Student: The target is a STAS domain-containing protein from Pseudonocardia: MTLAESAPMGIAVPAAGFYTITLRGSLDRVVGARLLRLVDARLQMAAYGHAVTRHVLLDVGGLDAVDPGGEAALRHAAHACDRRGITLDLVGAAAVGPHLGIGARQALARYRSFPDVPTAVAALTD

The starting binder is a nanobody: EVQLLESGGGEVQPGGSLRLSCAASGFTFSDARMSWYRQAPGKQREWVSEIFRSGSTVYAESVKGRFTISRDNAKNTLYLQMSSLRAEDTAVYYCAKPDGRSSWGGIKHWGQGTLVTVKP

Predicted complex (target, then binder):
Amino acid sequence: MTLAESAPMGIAVPAAGFYTITLRGSLDRVVGARLLRLVDARLQMAAYGHAVTRHVLLDVGGLDAVDPGGEAALRHAAHACDRRGITLDLVGAAAVGPHLGIGARQALARYRSFPDVPTAVAALTD
Amino acid sequence: EVQLLESGGGEVQPGGSLRLSCAASGFTFSDARMSWYRQAPGKQREWVSEIFRSGSTVYAESVKGRFTISRDNAKNTLYLQMSSLRAEDTAVYYCAKPDGRSSWGGIKHWGQGTLVTVKP
Repeated sequence: MTLAESAPMGIAVPAAGFYTITLRGSLDRVVGARLLRLVDARLQMAAYGHAVTRHVLLDVGGLDAVDPGGEAALRHAAHACDRRGITLDLVGAAAVGPHLGIGARQALARYRSFPDVPTAVAALTD
Repeated sequence: EVQLLESGGGEVQPGGSLRLSCAASGFTFSDARMSWYRQAPGKQREWVSEIFRSGSTVYAESVKGRFTISRDNAKNTLYLQMSSLRAEDTAVYYCAKPDGRSSWGGIKHWGQGTLVTVKP
């Protein structure tokens, strides 16, 4: 299946306090705006006591591109989480390294990354 | 007051090794997770590795298998053992203490940095 045939985002709650967003294809301005809306909605739910959220995980293993608009959205999402004391981390970055250009890899390199969701959950539950 | 002081940087040949140290004070070191970041000239600071209170470690893919993070809680010191060094590892390396639950962007406590130069 090509990444163009998949939904660009998926959502999961793999464990109490965790919220995972799976990104596929291109992280550009449009997908980035959707990412920000999902993060903002989750942070709002957490702020009003409607959901326990301590950690946001972004699964980037399905990405094949990140442009400046997507990079900016990722920074905004990370900043929004940080203001609330919520971590934002990447998972699956090893799977994308060969596919992405140098600029996109550098954009993702600023973030802490785990090989997969179970590893992130184990480390962050500690 | 949190203080972090890196040392151990220098010039090495490709394939060489260096050990960086970070002396920490002003907080309960054994309760903290600790990180290394690096910044090459003209580039954004990038995450290298983190060690958790439990001793669990995680690494950026670019350094996995070549770098080892460790800590000595009795000496309040964080270490980064670097081996198989490459030209692209040339950077100023920073010790960092994440505050609370922040994973990036909100790190308020950085060392002054130590320069690692891998000769071409």

Tutor: All structures and outcomes here are predictions from a structural model, unverified by measurement.

Student: Is predicted binding gained or reduced with G to K at binder position 106?

Tutor: Reduced. In CDR3, the glycine's backbone hydrogen-bonds to the target's D82. Lysine trades that bond for packing and a salt bridge with D82, so the backbone arrangement may matter more than charge. The starting design remains the template, the best so far, on which each step builds.

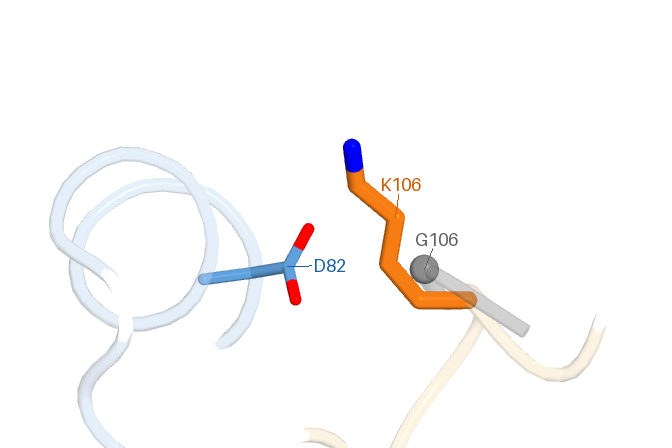
G to K at position 106 beside target D82, with the old side chain gray, the new one orange and target residues blue. Throughout, dashed lines are the polar contacts of just the one model drawn; only those that persist from model to model count as bonds in the text.

Student: What is the predicted verdict on S to Y at position 54: tighter, looser, or the same?

Tutor: Much looser. This CDR2 serine hydrogen-bonds to the target's D126 through both backbone and side chain. With tyrosine, no reliable binding pose emerges, perhaps because the ring is too bulky.

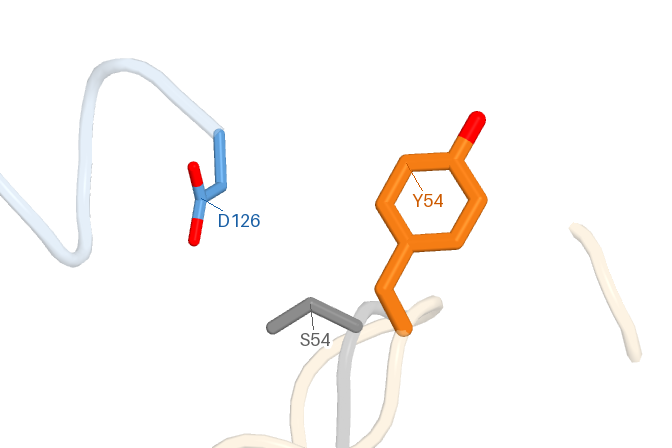
S to Y at position 54, with target D126.

Student: Estimate whether S to A at position 103 improves, impairs, or maintains binding.

Tutor: It likely impairs it severely. The CDR3 serine rests against target T87 and hydrogen-bonds to the backbone of target L88. The alanine variant cannot be placed with confidence, suggesting that the hydroxyl helps anchor this template's loop.

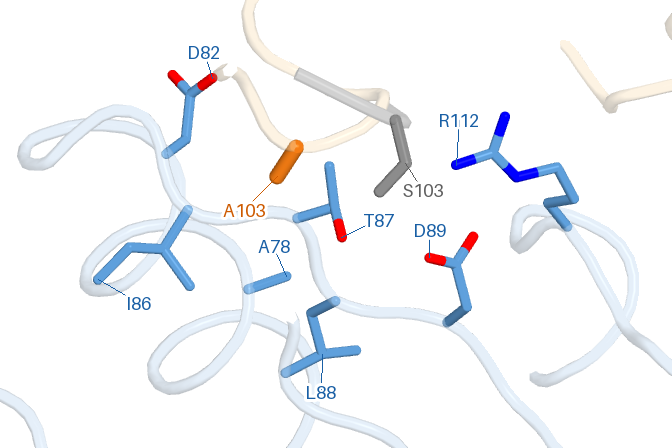
S to A at position 103, with target residues including T87, L88 and D89.

Student: Is modelled binding diminished with F to P at position 52?

Tutor: Yes, greatly. This CDR2 phenylalanine lies against the target's hydrophobic F114 and A123. Proline removes the aromatic ring and constrains the backbone, either of which could explain why no convincing complex emerges.

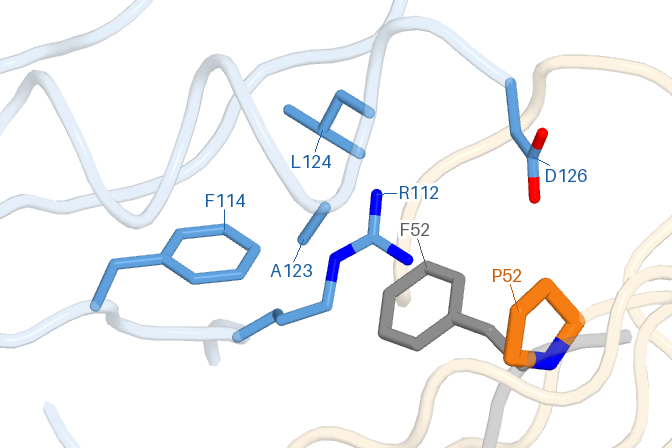
F to P at position 52, with target residues including F114 and A123.

Student: Is the variant with Y to H at position 59 predicted to bind less well than the template?

Tutor: No, comparable binding is predicted. The CDR2 tyrosine only grazes target S113, and histidine makes no lasting contact, so little seems at stake. The template keeps tyrosine.

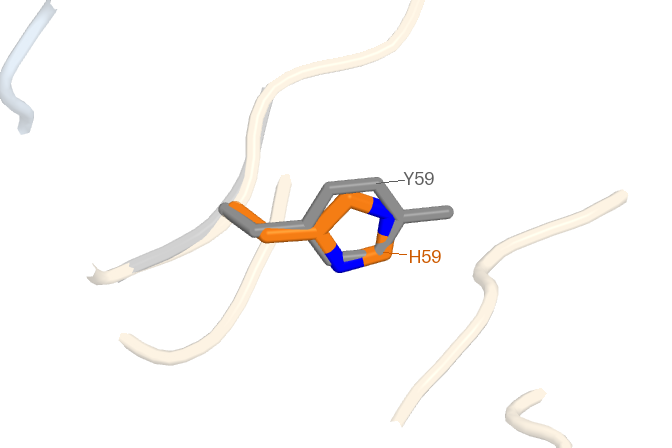
Y to H at position 59, with no target residue near enough to draw.

Student: Is R to E at position 33 a predicted upgrade for binding?

Tutor: Yes, a large one. The CDR1 arginine holds a positive charge near the target's R112, whereas glutamate forms a salt bridge with it. Turning repulsion into attraction probably explains the gain. This variant becomes the template.

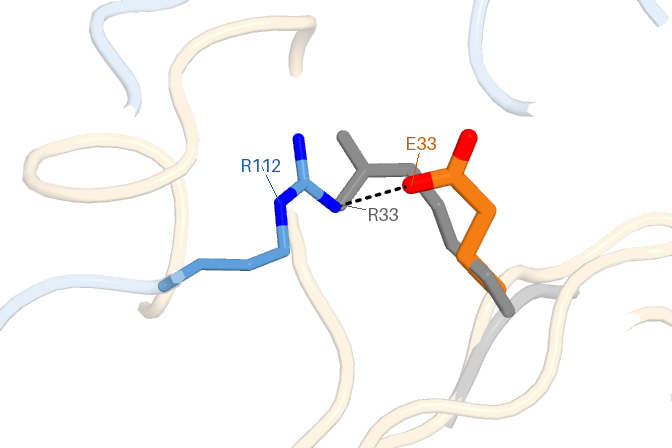
R to E at position 33, with target R112.

Student: Is computed binding gained or reduced with G to P at position 106?

Tutor: Sharply reduced. Glycine's backbone bonds to target D82, while the proline variant has no dependable pose. Proline lacks an amide hydrogen and stiffens the loop. Since lysine also does worse, glycine's small size or flexibility may be what counts.

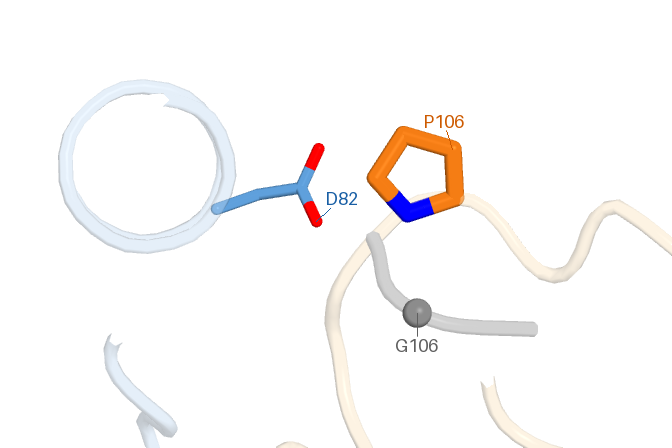
G to P at position 106, overlaid on the template's pose beside target D82.

Student: Give a verdict on V to S at position 58: tighter, looser, or the same?

Tutor: Far looser, by prediction. This CDR2 valine sits against the ring of target F114. Serine leaves the binder's placement uncertain, plausibly because a small polar group covers that hydrophobic surface poorly.

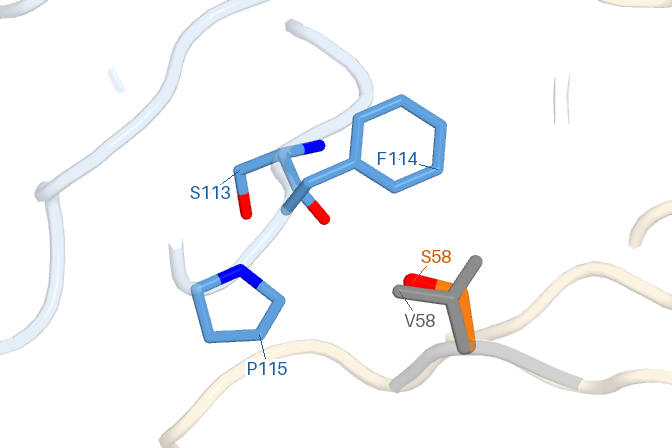
V to S at position 58, overlaid on the template's pose near target S113, F114 and P115.

Student: Would you estimate that R to L at position 101 improves, impairs, or maintains binding?

Tutor: It likely impairs it greatly. The CDR3 arginine touches the target's R54 despite their like charges, while leucine only brushes target D82 and R112. The pose shifts: binder S103 loses its bond to target L88, and binder W104 leaves target A78 and Y111. Those losses seem to outweigh any relief from repulsion.

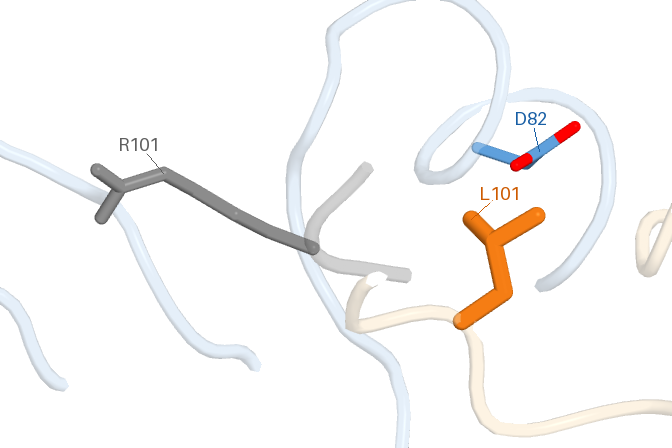
R to L at position 101 near target D82, with the template overlaid on the new pose.

Student: Is predicted binding diminished with F to W at position 52?

Tutor: Yes, severely. In this template, phenylalanine nestles against target R112, F114 and A123. Tryptophan yields no trustworthy pose. Taken with proline, this suggests a site suited to phenylalanine's particular size and shape.

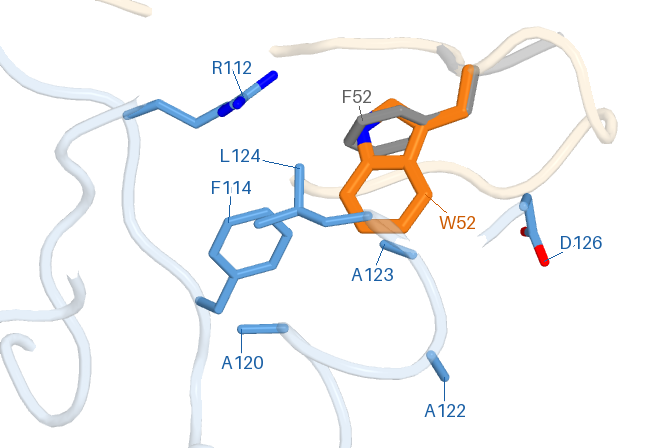
F to W at position 52, overlaid on the template's pose with target residues including R112, F114 and A123.

Student: Is the variant with S to L at position 54 expected to bind less well than the template?

Tutor: Yes, its predicted binding is weaker. Serine now only skims target D126. Leucine presses against it, but the binder shifts, losing the bond from its S103 to target L88 and the contacts of its W104 with target A78 and R110. As with tyrosine, bulk seems unwelcome.

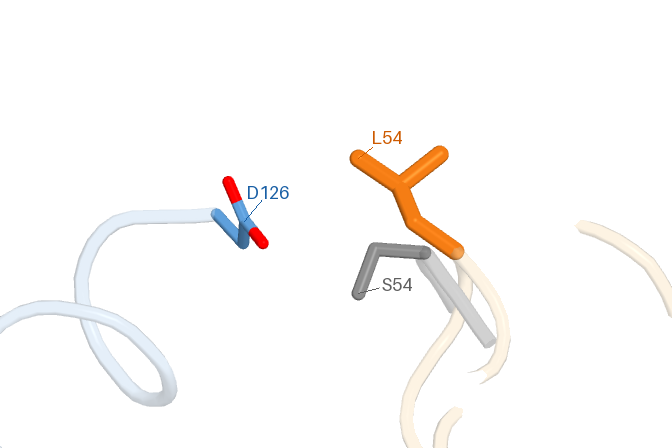
S to L at position 54, with target D126.

Student: Is G to L at position 105 an expected upgrade over the template?

Tutor: Yes, it's a predicted upgrade. The CDR3 glycine hardly reaches target D82, whereas leucine lies against target R75, perhaps along its hydrocarbon stretch. Binder R101 gains packing and a salt bridge with target D82, and binder S102 takes over from S103 in bonding to the target's L88 backbone. Binder W104 loses target A78 and Y111, but the exchange appears favorable overall. This becomes the template.

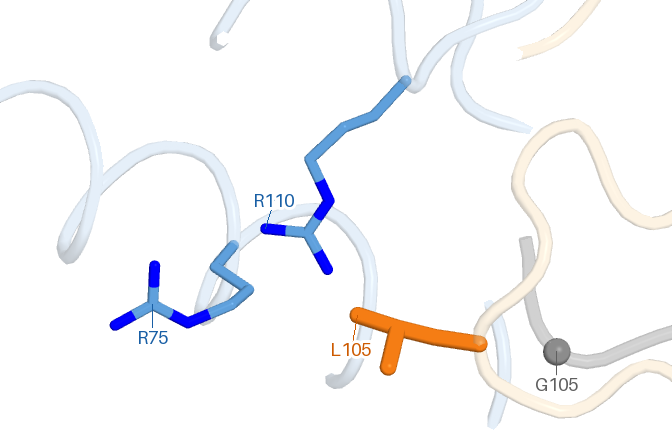
G to L at position 105 near target R75 and R110, with the previous template overlaid on the new pose.

Student: Is modelled binding gained or reduced with V to M at position 58?

Tutor: Greatly reduced. Valine rests on target F114, but methionine, though also hydrophobic, gives no credible pose. With serine faring badly too, the site appears to need a compact, nonpolar side chain.

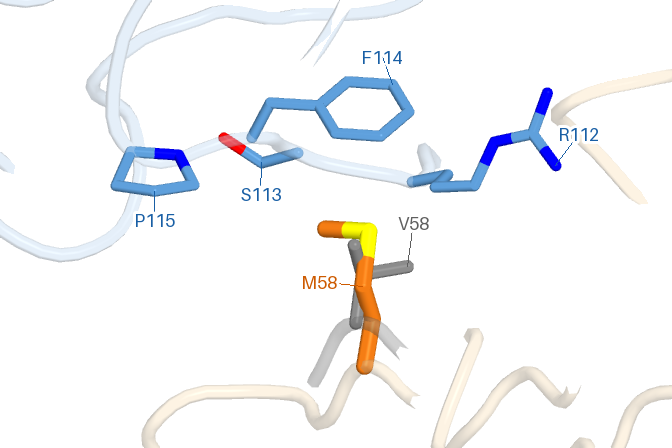
V to M at position 58, with target R112, S113, F114 and P115.

Student: And the verdict on G to A at position 100: tighter, looser, or the same?

Tutor: Much looser in the prediction. This CDR3 glycine lightly touches target T87 and R112, and alanine grazes only T87. Binder S102 loses its hydrogen bonds to the backbones of target L88 and R112. Binder R101 and W104 gain contacts with target G85 and Y111 respectively, apparently too little compensation. The added methyl may reshape the loop.

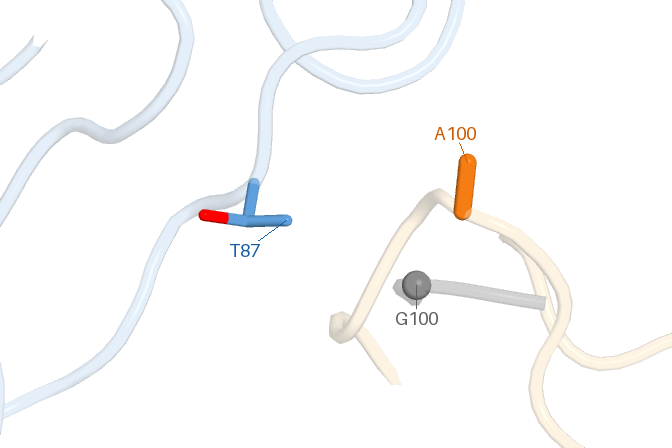
G to A at position 100, with target T87.

Student: Estimate whether S to N at position 102 improves, impairs, or maintains binding.

Tutor: It likely maintains it. At this CDR3 position, asparagine keeps serine's bond to target L88 and its contact with target R112. It adds packing on target T87 and L88 and a hydrogen bond to target D89. However, the backbone bond to R112 goes, binder F52 loses R112, and binder R101 stops packing against target D82. Gains and losses seem to cancel, so serine stays.

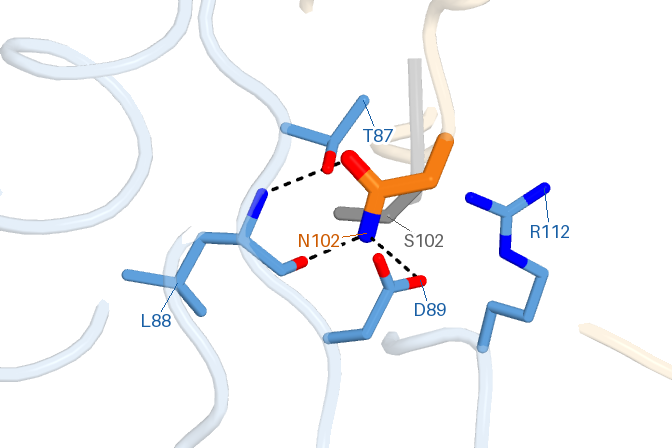
S to N at position 102, with target T87, L88, D89 and R112.

Student: Which design comes out best overall?

Tutor: The one with two substitutions, R to E at position 33 and G to L at position 105. It has a confidently modelled interface and is predicted to bind far better than the start: EVQLLESGGGEVQPGGSLRLSCAASGFTFSDAEMSWYRQAPGKQREWVSEIFRSGSTVYAESVKGRFTISRDNAKNTLYLQMSSLRAEDTAVYYCAKPDGRSSWLGIKHWGQGTLVTVKP

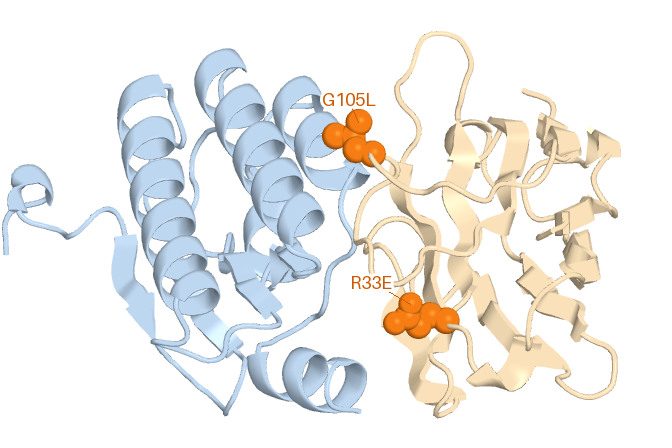
The final complex, with the target pale blue, the binder pale orange and the substituted side chains as orange spheres.

Student: What does this target want from a binder?

Tutor: The predictions favor acidic side chains near target R112. Binder E50 forms a salt bridge with it, as does E33 when introduced, although that bridge is not among the final design's contacts. Against target F114, they favor phenylalanine at binder position 52 and valine at 58.

In CDR3, they favor leucine at 105 against target R75, arginine at 101 paired with target D82, and small polar residues at 102 and 103, one of them bonding to the target's L88 backbone. The binder's framework also contributes, though no step tests it: Q44, E46 and W47 meet the target's A109 to S113 stretch, and E61 touches target A94.

The predictions argue against arginine at binder position 33, bulk at 54, and replacing the glycines at 100 and 106. They favor adding contacts only where the loop's hydrogen bonding to the target backbone survives.